# Reading a minibinder's interface with a PTS EIIB protein

The target was a PTS EIIB type-2 domain-containing protein from Thermoprotei, possibly just one domain of it: MKKPLKIVAVCGMGMGTVFLIKSNVERVLSELKVPAEVIATNISSLSTGPDVDIIVASVDFEQQLKGRGTRVVLLKNILDREELKQKLMPILKELGYLS

The starting binder had 66 residues: QSIRERFRAFERFEREGLSLFDEILEEVKNDGEKRREAEQAKRNFKQEMRAMYRRLKILEKLELLN

Here is the predicted structure of the unmutated complex.
């Protein structure tokens, strides 16, 4: 069994919007059959410890996330599940979770 | 971006978010714990949208003064 990816989703709004982002990430990973632990939080609570594999965030956070060494998925629309899927897939292939 | 364009973008975002909540609530309708969690998150989201709407109304008023 492959090690579950650790994914952090970041939003600048409140915990209602954070819930939607987490749900979208979980749904895409489930559809792709990729094991993952998803944590969704606002930017002020963001932790980028060494065990975070992927950060999912709005394009508005690009500068704050630049240069971290952690892979980042930037979304124009944080609620767009199809955009999320299309941007996650190449990263998941690079990490060996998709063929 | 004009204040009217900001209101339109806000309305689309709110509509999309509420639609996603309806989808989630249908998926978890038979799981009482997950349903309660999603309902609380939806209430939180509506409060976030009301706060954003109030900010947009303030910006609109300021533009009218200029």
């Amino acid at each position: 069994m492959k090690k579950p990816l650790k994914i952090v989703a970041v939003c600048g709004m409140g915990m209602g919007t954070v819930f939607l982002i987490k749900s979208n990430v979980e749904r895409v990973l489930s559809e792709l059959k990729v094991p993952a632990e998803v944590i969704a939080t606002n930017i002020s609570s963001l932790s980028t410890g060494p065990d975070v594999d992927i950060i999912v965030a709005s394009v508005d956070f690009e500068q704050q996330l630049k240069g971290r060494g952690t892979r980042v998925v930037l979304l124009k629309n944080i609620l767009d599940r199809e955009e999320l899927k299309q941007k996650l897939m190449p990263i998941l292939k690079e990490l060996g979770y998709l063929s | 971006q004009s204040i009217r364009e900001r209101f339109r973008a806000f309305e689309r975002f709110e509509r999309e978010g509420l639609s996603l909540f309806d989808e989630i609530l249908e998926e978890v309708k038979n799981d009482g714990e997950k349903r309660r969690e999603a309902e609380q998150a939806k209430r939180n989201f509506k409060q976030e949208m009301r706060a954003m709407y109030r900010r947009l109304k303030i910006l609109e008023k300021l533009e009218l003064l200029n």

The target site combined helical residues (M15, G16, T17, F19, L20, S23, N24, R27 and R81) with loop residues (M13, G14, I78 and L79). The binder faced it with positions 13 to 27 of helix 1 and positions 37 to 52 of helix 2.

Every structure and outcome here was computed, and none was measured at the bench. Each design was compared with the best so far, called the working design, and mutations always refer to the binder.

## Design 1

F13→Y + E27→Q + E37→L was likely a wash for predicted binding. Y13 still rested on target I78 and L79 but left M13, which binder E48 and M52 picked up. Neutral Q27 gave up the salt bridge to target R27, and L37 only grazed target F19. The gains may have offset the losses, and the starting binder remained the working design.

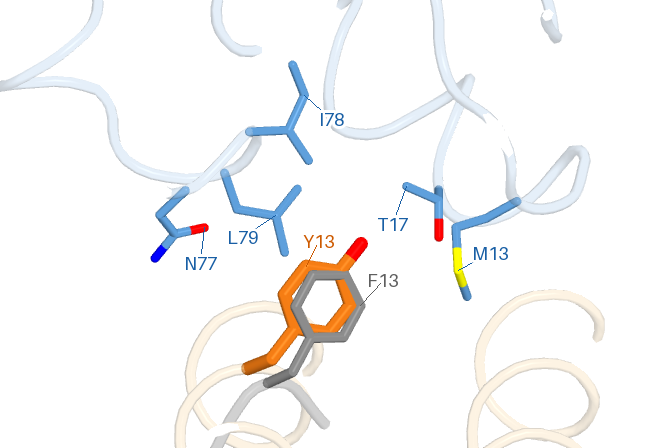
F13→Y near target M13, I78 and L79, with the old side chain gray, the new one orange and target residues blue. Throughout, dashed lines are the polar contacts of just the one model drawn; some don't hold up in repeat predictions, and the text doesn't count them.

## Design 2

D31→N was expected to leave binding as it was. Neither residue at this loop position made lasting contact with the target, which probably explains why removing the charge mattered little. It was not kept.

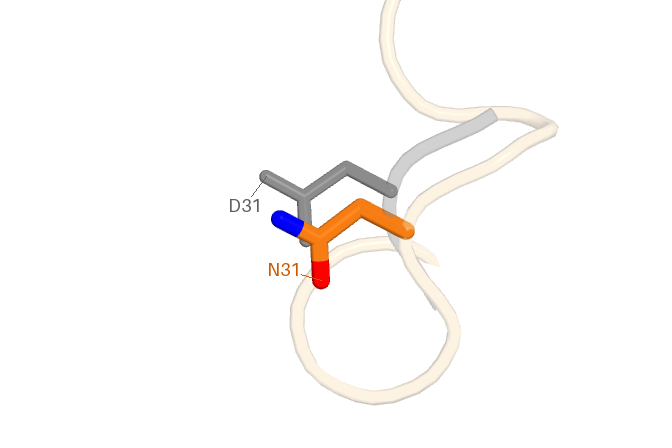
D31→N, with no target residue close enough to draw.

## Design 3

E23→T + E27→W + E48→S lowered predicted binding and was dropped. The salt bridges to target R27 and R81 vanished, although W27 lay against R27. E48 had hydrogen-bonded to the backbone of target M15, G16 and T17, and to T17 itself, whereas the short serine bonded only to the M13 backbone. Either set of lost polar contacts could have been responsible.

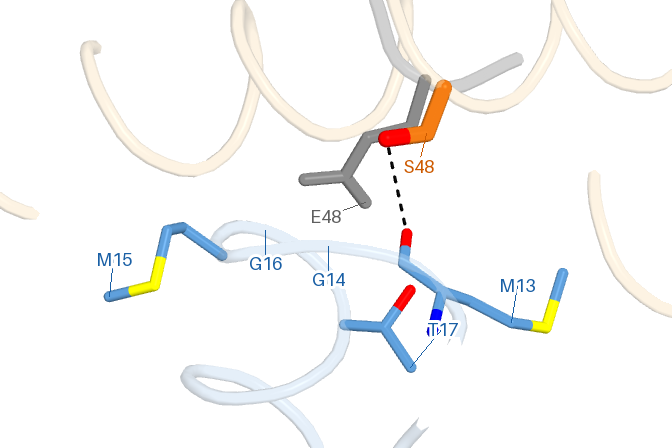
E48→S beside target M13 through T17.

## Design 4

For the G17→K variant, predicted binding deteriorated sharply, and it was discarded. The glycine had sat just within reach of target L20 and L79; with lysine, no reliable bound arrangement emerged. A long, charged side chain probably could not fit beside those leucines.

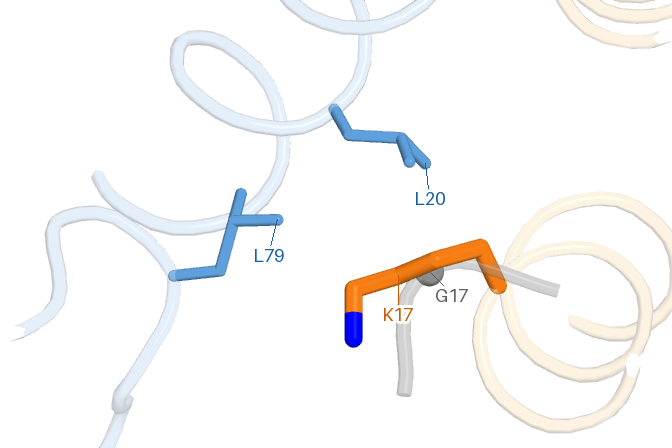
G17→K near target L20 and L79.

## Design 5

The predicted outcome of E23→D + E27→D + A38→H was a loss, so it was set aside. Aspartate kept the charge but is a carbon shorter, and neither one held on to the target arginines, suggesting that reach mattered. H38 still met target F19, but binder F21 and I24 lost it, perhaps displaced by the larger ring.

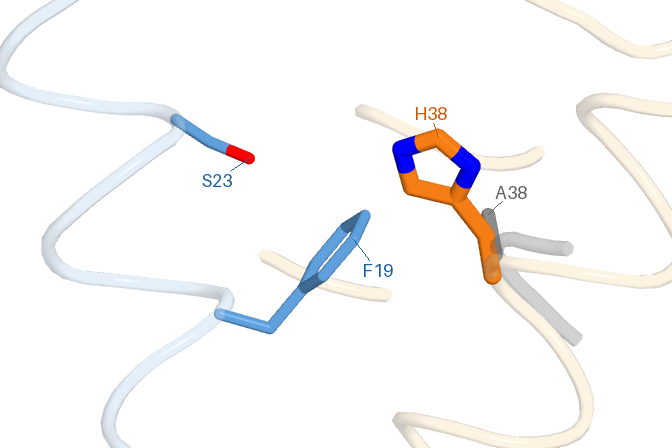
A38→H near target F19 and S23.

## Design 6

When L20→I + E23→Y + F45→L was introduced, predicted binding declined steeply, and the working design stood. I20 kept target L79 and added target L20, while Y23 replaced the salt bridges with simple packing against target R27. F45 had covered target G16, T17 and L20, but the smaller leucine missed T17. The blame could not be divided among them.

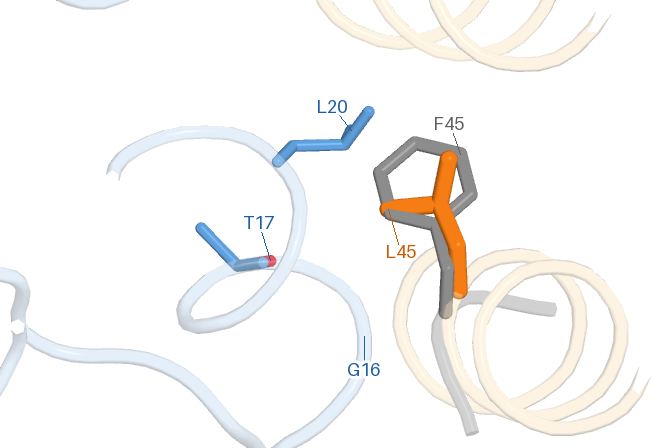
F45→L near target G16, T17 and L20.

## Design 7

F13→Y + F21→I + A38→G was likely a major setback for predicted binding and was not kept. Y13 held only target L79, I21 lost target F19, and G38 hardly reached F19. Binder E16 also lost its hydrogen bond to target N77. Thinner hydrophobic packing, together with glycine's tendency to loosen helices, may explain the drop.

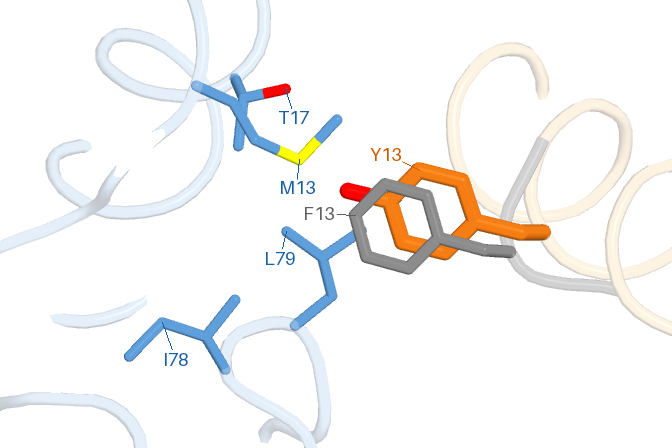
F13→Y near target M13, T17, I78 and L79.

## Design 8

L20→A + E23→I + F45→V was expected to weaken binding greatly and was rejected. A20 no longer packed against target L79, I23 could form no salt bridges, and V45 kept only target G16. Contacts thus dwindled on both helices, probably leaving hydrophobic target surface uncovered.

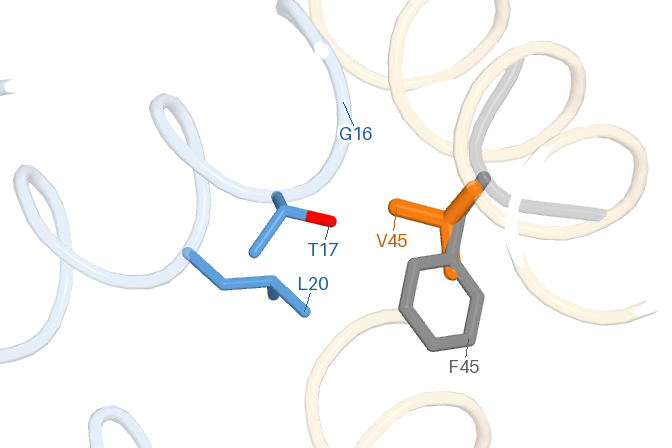
F45→V near target G16, T17 and L20.

## Design 9

E16→R + G17→D + E23→M sent predicted binding far down and was dropped. No convincing complex formed, so there were no new contacts to read. The mutations removed the glutamates that had engaged target N77, R27 and R81, and again placed a charged side chain at position 17. Crowding there would fit design 4, but was not isolated here.

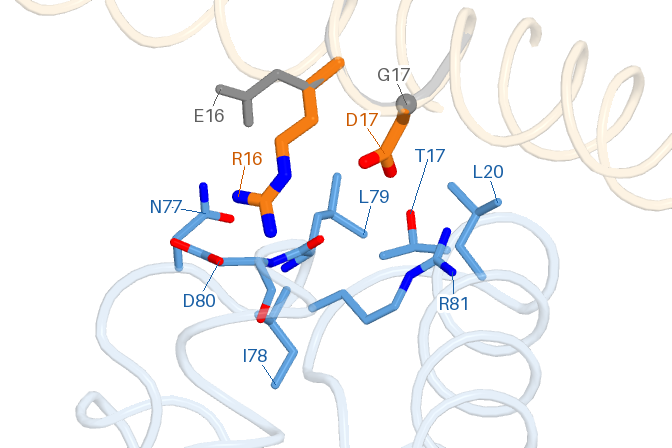
G17→D and E16→R laid onto the earlier design's pose, near target T17, L20 and N77 through R81.

## Design 10

For the F21→I variant, predicted binding stayed about level, and it was not adopted. Isoleucine kept target L20 but lost F19, while binder L20 gained target N24 and R27. The ring thus seemed dispensable, pointing to A38→G or the combination of mutations as the trouble in design 7.

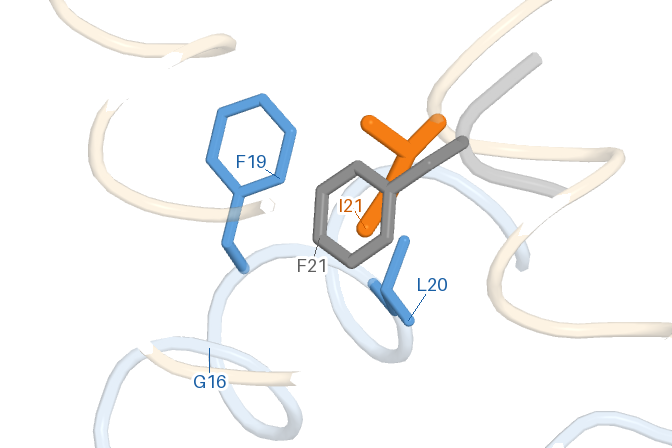
F21→I near target G16, F19 and L20.

## Design 11

The predicted outcome of E60→Q was essentially no change. This position, late in helix 2, lay away from the target with either side chain, so its charge had no evident partner there. E60 stayed.

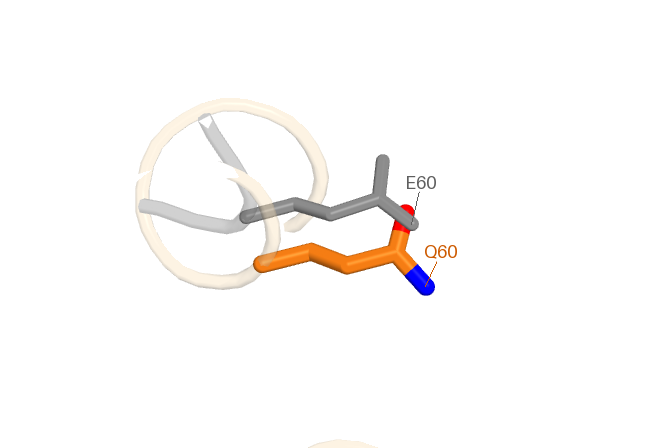
E60→Q, with no target residue near enough to show.

## Design 12

When A41→Q was introduced, predicted binding improved, and this became the working design. Alanine had touched only target F19. Glutamine kept that contact, packed against target G16 and hydrogen-bonded to its backbone, while binder E48 gained target M13. Glycine leaves its backbone accessible, which probably suited a long side chain with an amide tip.

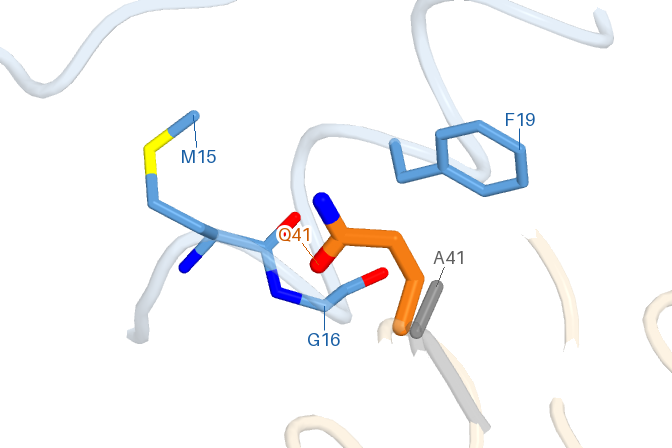
A41→Q near target M15, G16 and F19.

## Design 13

F13→L + L20→Q + Q41→A was likely a wash for predicted binding and was not kept. A41 surrendered target G16, and L13 held target M13 and L79 without I78. Q20, replacing leucine's packing on L79, hydrogen-bonded to target N24 and the L79 backbone and lay against R81. The E16 bond to target N77 and the E23 bridge to target R27 disappeared. Gains on helix 1 may have balanced the retreat at position 41.

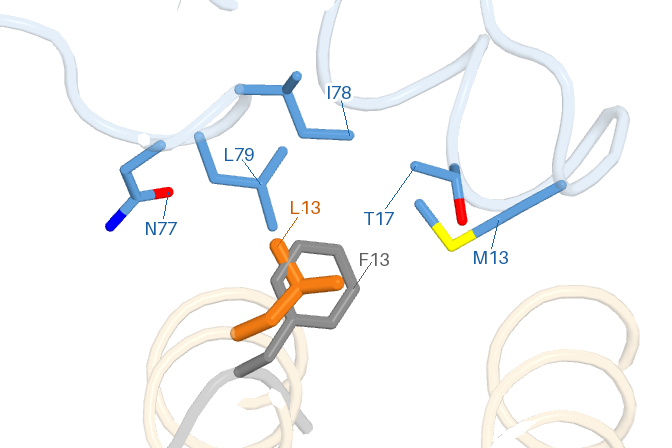
F13→L near target M13, T17 and N77 through L79.

## Design 14

L20→P + E37→Q + E48→K was expected to weaken binding severely and was discarded. No dependable placement on the target was found. Proline could have disrupted helix 1, and lysine could not accept hydrogen bonds from the backbone NH groups of target M15 to T17 as glutamate presumably had. Either might have sufficed.

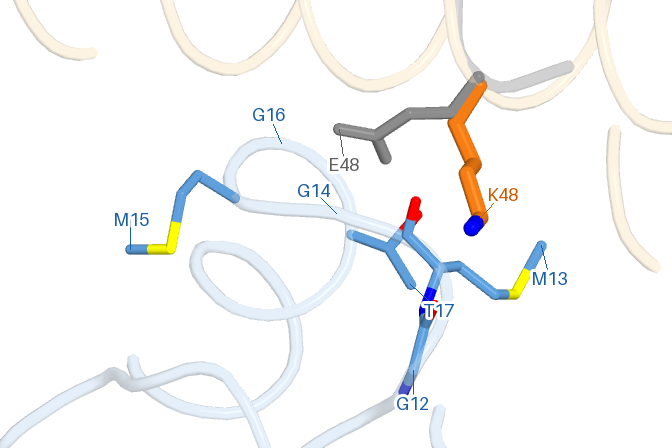
E48→K laid onto the earlier design's pose, beside target G12 through T17.

## Design 15

E23→Y + F45→Y + E48→F brought predicted binding far below that of the working design, which stood. Y45 kept phenylalanine's partners, but Y23 lost the salt bridge to target R27, and F48 merely rested on target M13. Binder Q41 also let go of target G16. The target's backbone lost its hydrogen-bonding partners, a plausible cost that aromatic bulk did not repay.

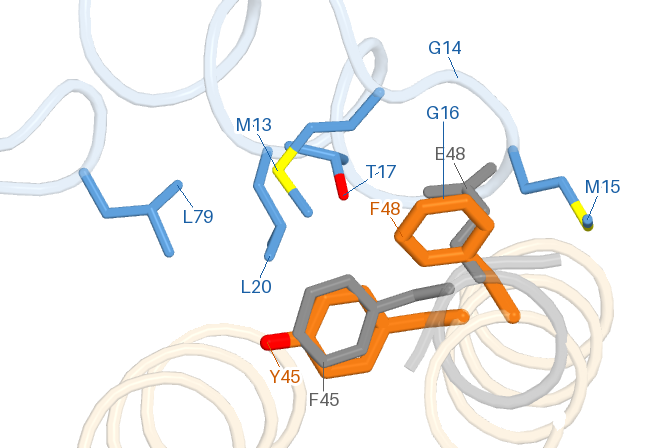
E48→F and F45→Y near target M13 through T17, L20 and L79.

## Design 16

For the F13→L + S19→R + L20→Q variant, predicted binding improved, making it the working design. L13 retained target M13, I78 and L79. Q20 again bonded to target N24 and the L79 backbone, this time with Q41 in place, which may have outweighed losing the E16 bond to target N77 and the E23 bridge to target R27. Serine 19 had made no steady contact, and R19 sat near the like charge of target R81, so the contacts showed no benefit from it. No mutation could be credited alone.

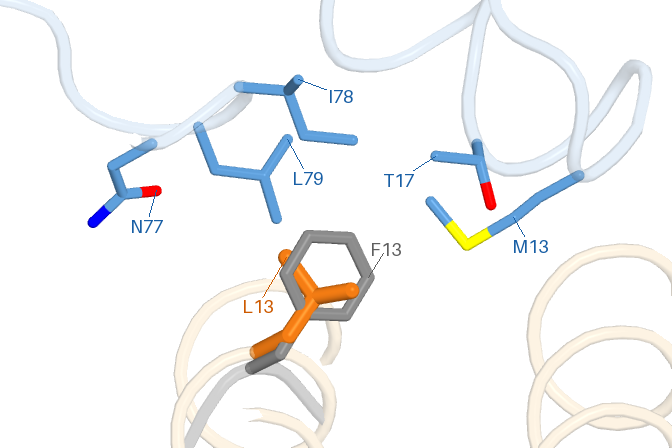
F13→L near target M13, T17, I78 and L79.

## Design 17

The predicted outcome of Q41→A was a loss, so glutamine stayed. Alanine kept target F19 but gave up both the packing and the hydrogen bond at G16. Binder L13 also lost target I78, and E48 its packing on G16. This reversal mirrored design 12 and supported a contribution from Q41 itself.

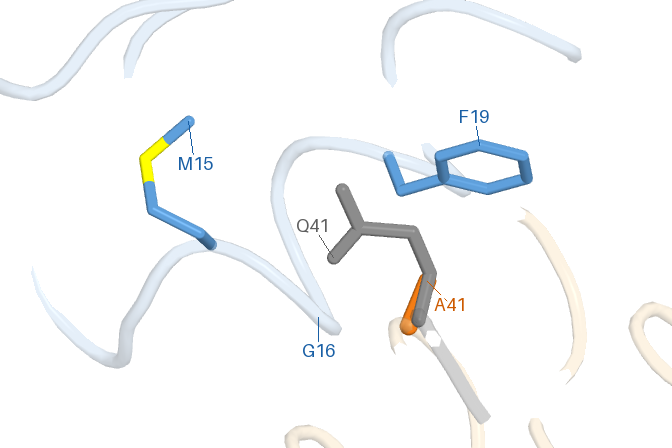
Q41→A near target M15, G16 and F19.

## Design 18

When E16→H + A38→V + F45→Y was introduced, predicted binding fell sharply, and the variant was dropped. H16 added target D80 to its contact with L79, while V38 and Y45 kept their predecessors' partners. Binder L13 lost target I78 and E37 lost target F19. These modest shifts did not explain so large a fall, though the added bulk may have fitted poorly.

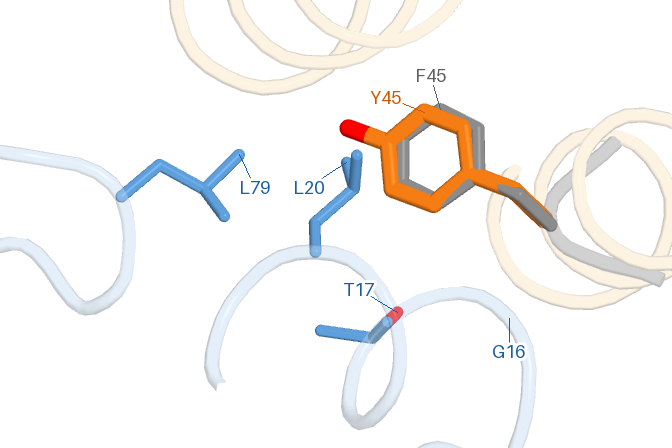
F45→Y near target G16, T17, L20 and L79.

## Design 19

F45→V was likely a major setback for predicted binding and was rejected. Valine touched target G16 but not T17 or L20. Binder A38 lost target F19, E48 its packing on G16, and M52 its contact with target M13, which binder F10 now touched. Made alone, this mutation suggested that the broad ring helped seat helix 2.

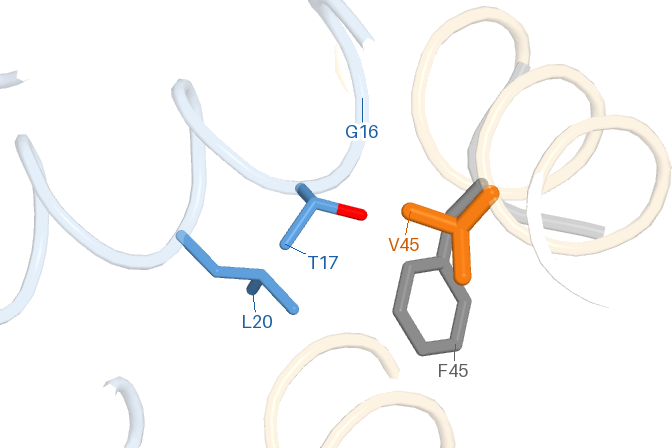
F45→V near target G16, T17 and L20.

## The resulting binder

Design 16 was the best overall, carrying F13→L + S19→R + L20→Q + A41→Q. Its modelled interface was confident, and its predicted binding was far better than the starting binder's.

Its sequence was: QSIRERFRAFERLEREGLRQFDEILEEVKNDGEKRREAEQQKRNFKQEMRAMYRRLKILEKLELLN

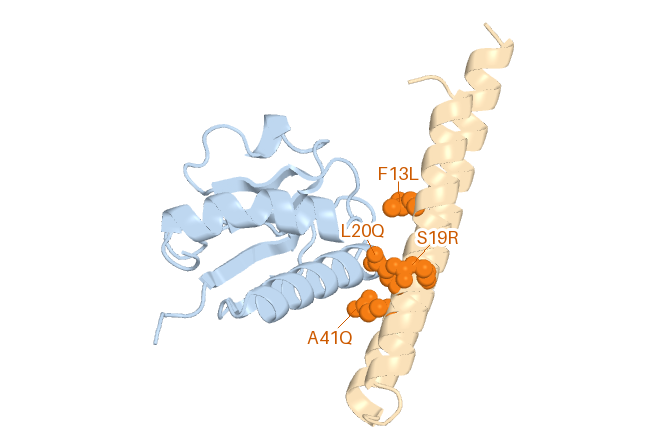
The final complex, with the target pale blue, the binder pale orange and side chains that differ from the start as orange spheres.

## What this target wants

On helix 2, the predictions favored phenylalanine at 45, covering target G16, T17 and L20, and glutamine at 41, bonding to the G16 backbone. Both were supported by single mutations. They also favored glutamate at 48 against target M15 to T17, and alanine at 38 beside target F19, although those positions changed only in combination.

On helix 1, they favored glycine at 17 and a hydrophobic residue at 13 against target M13, I78 and L79. Position 21 tolerated phenylalanine or isoleucine. The best design used glutamine at 20 to reach target N24 and the L79 backbone, with glutamates at 23 and 27 facing target R81 and R27. Every design that replaced E23 fared worse, always with other mutations, whereas one lacking E27 held level.

The predictions argued against shrinking F45, putting a charged side chain at 17 or returning Q41 to alanine. Less directly, they warned against replacing E48, shortening the glutamates that faced the arginines, or placing proline in helix 1. Removing charge away from the interface, at 31 or 60, offered no predicted gain.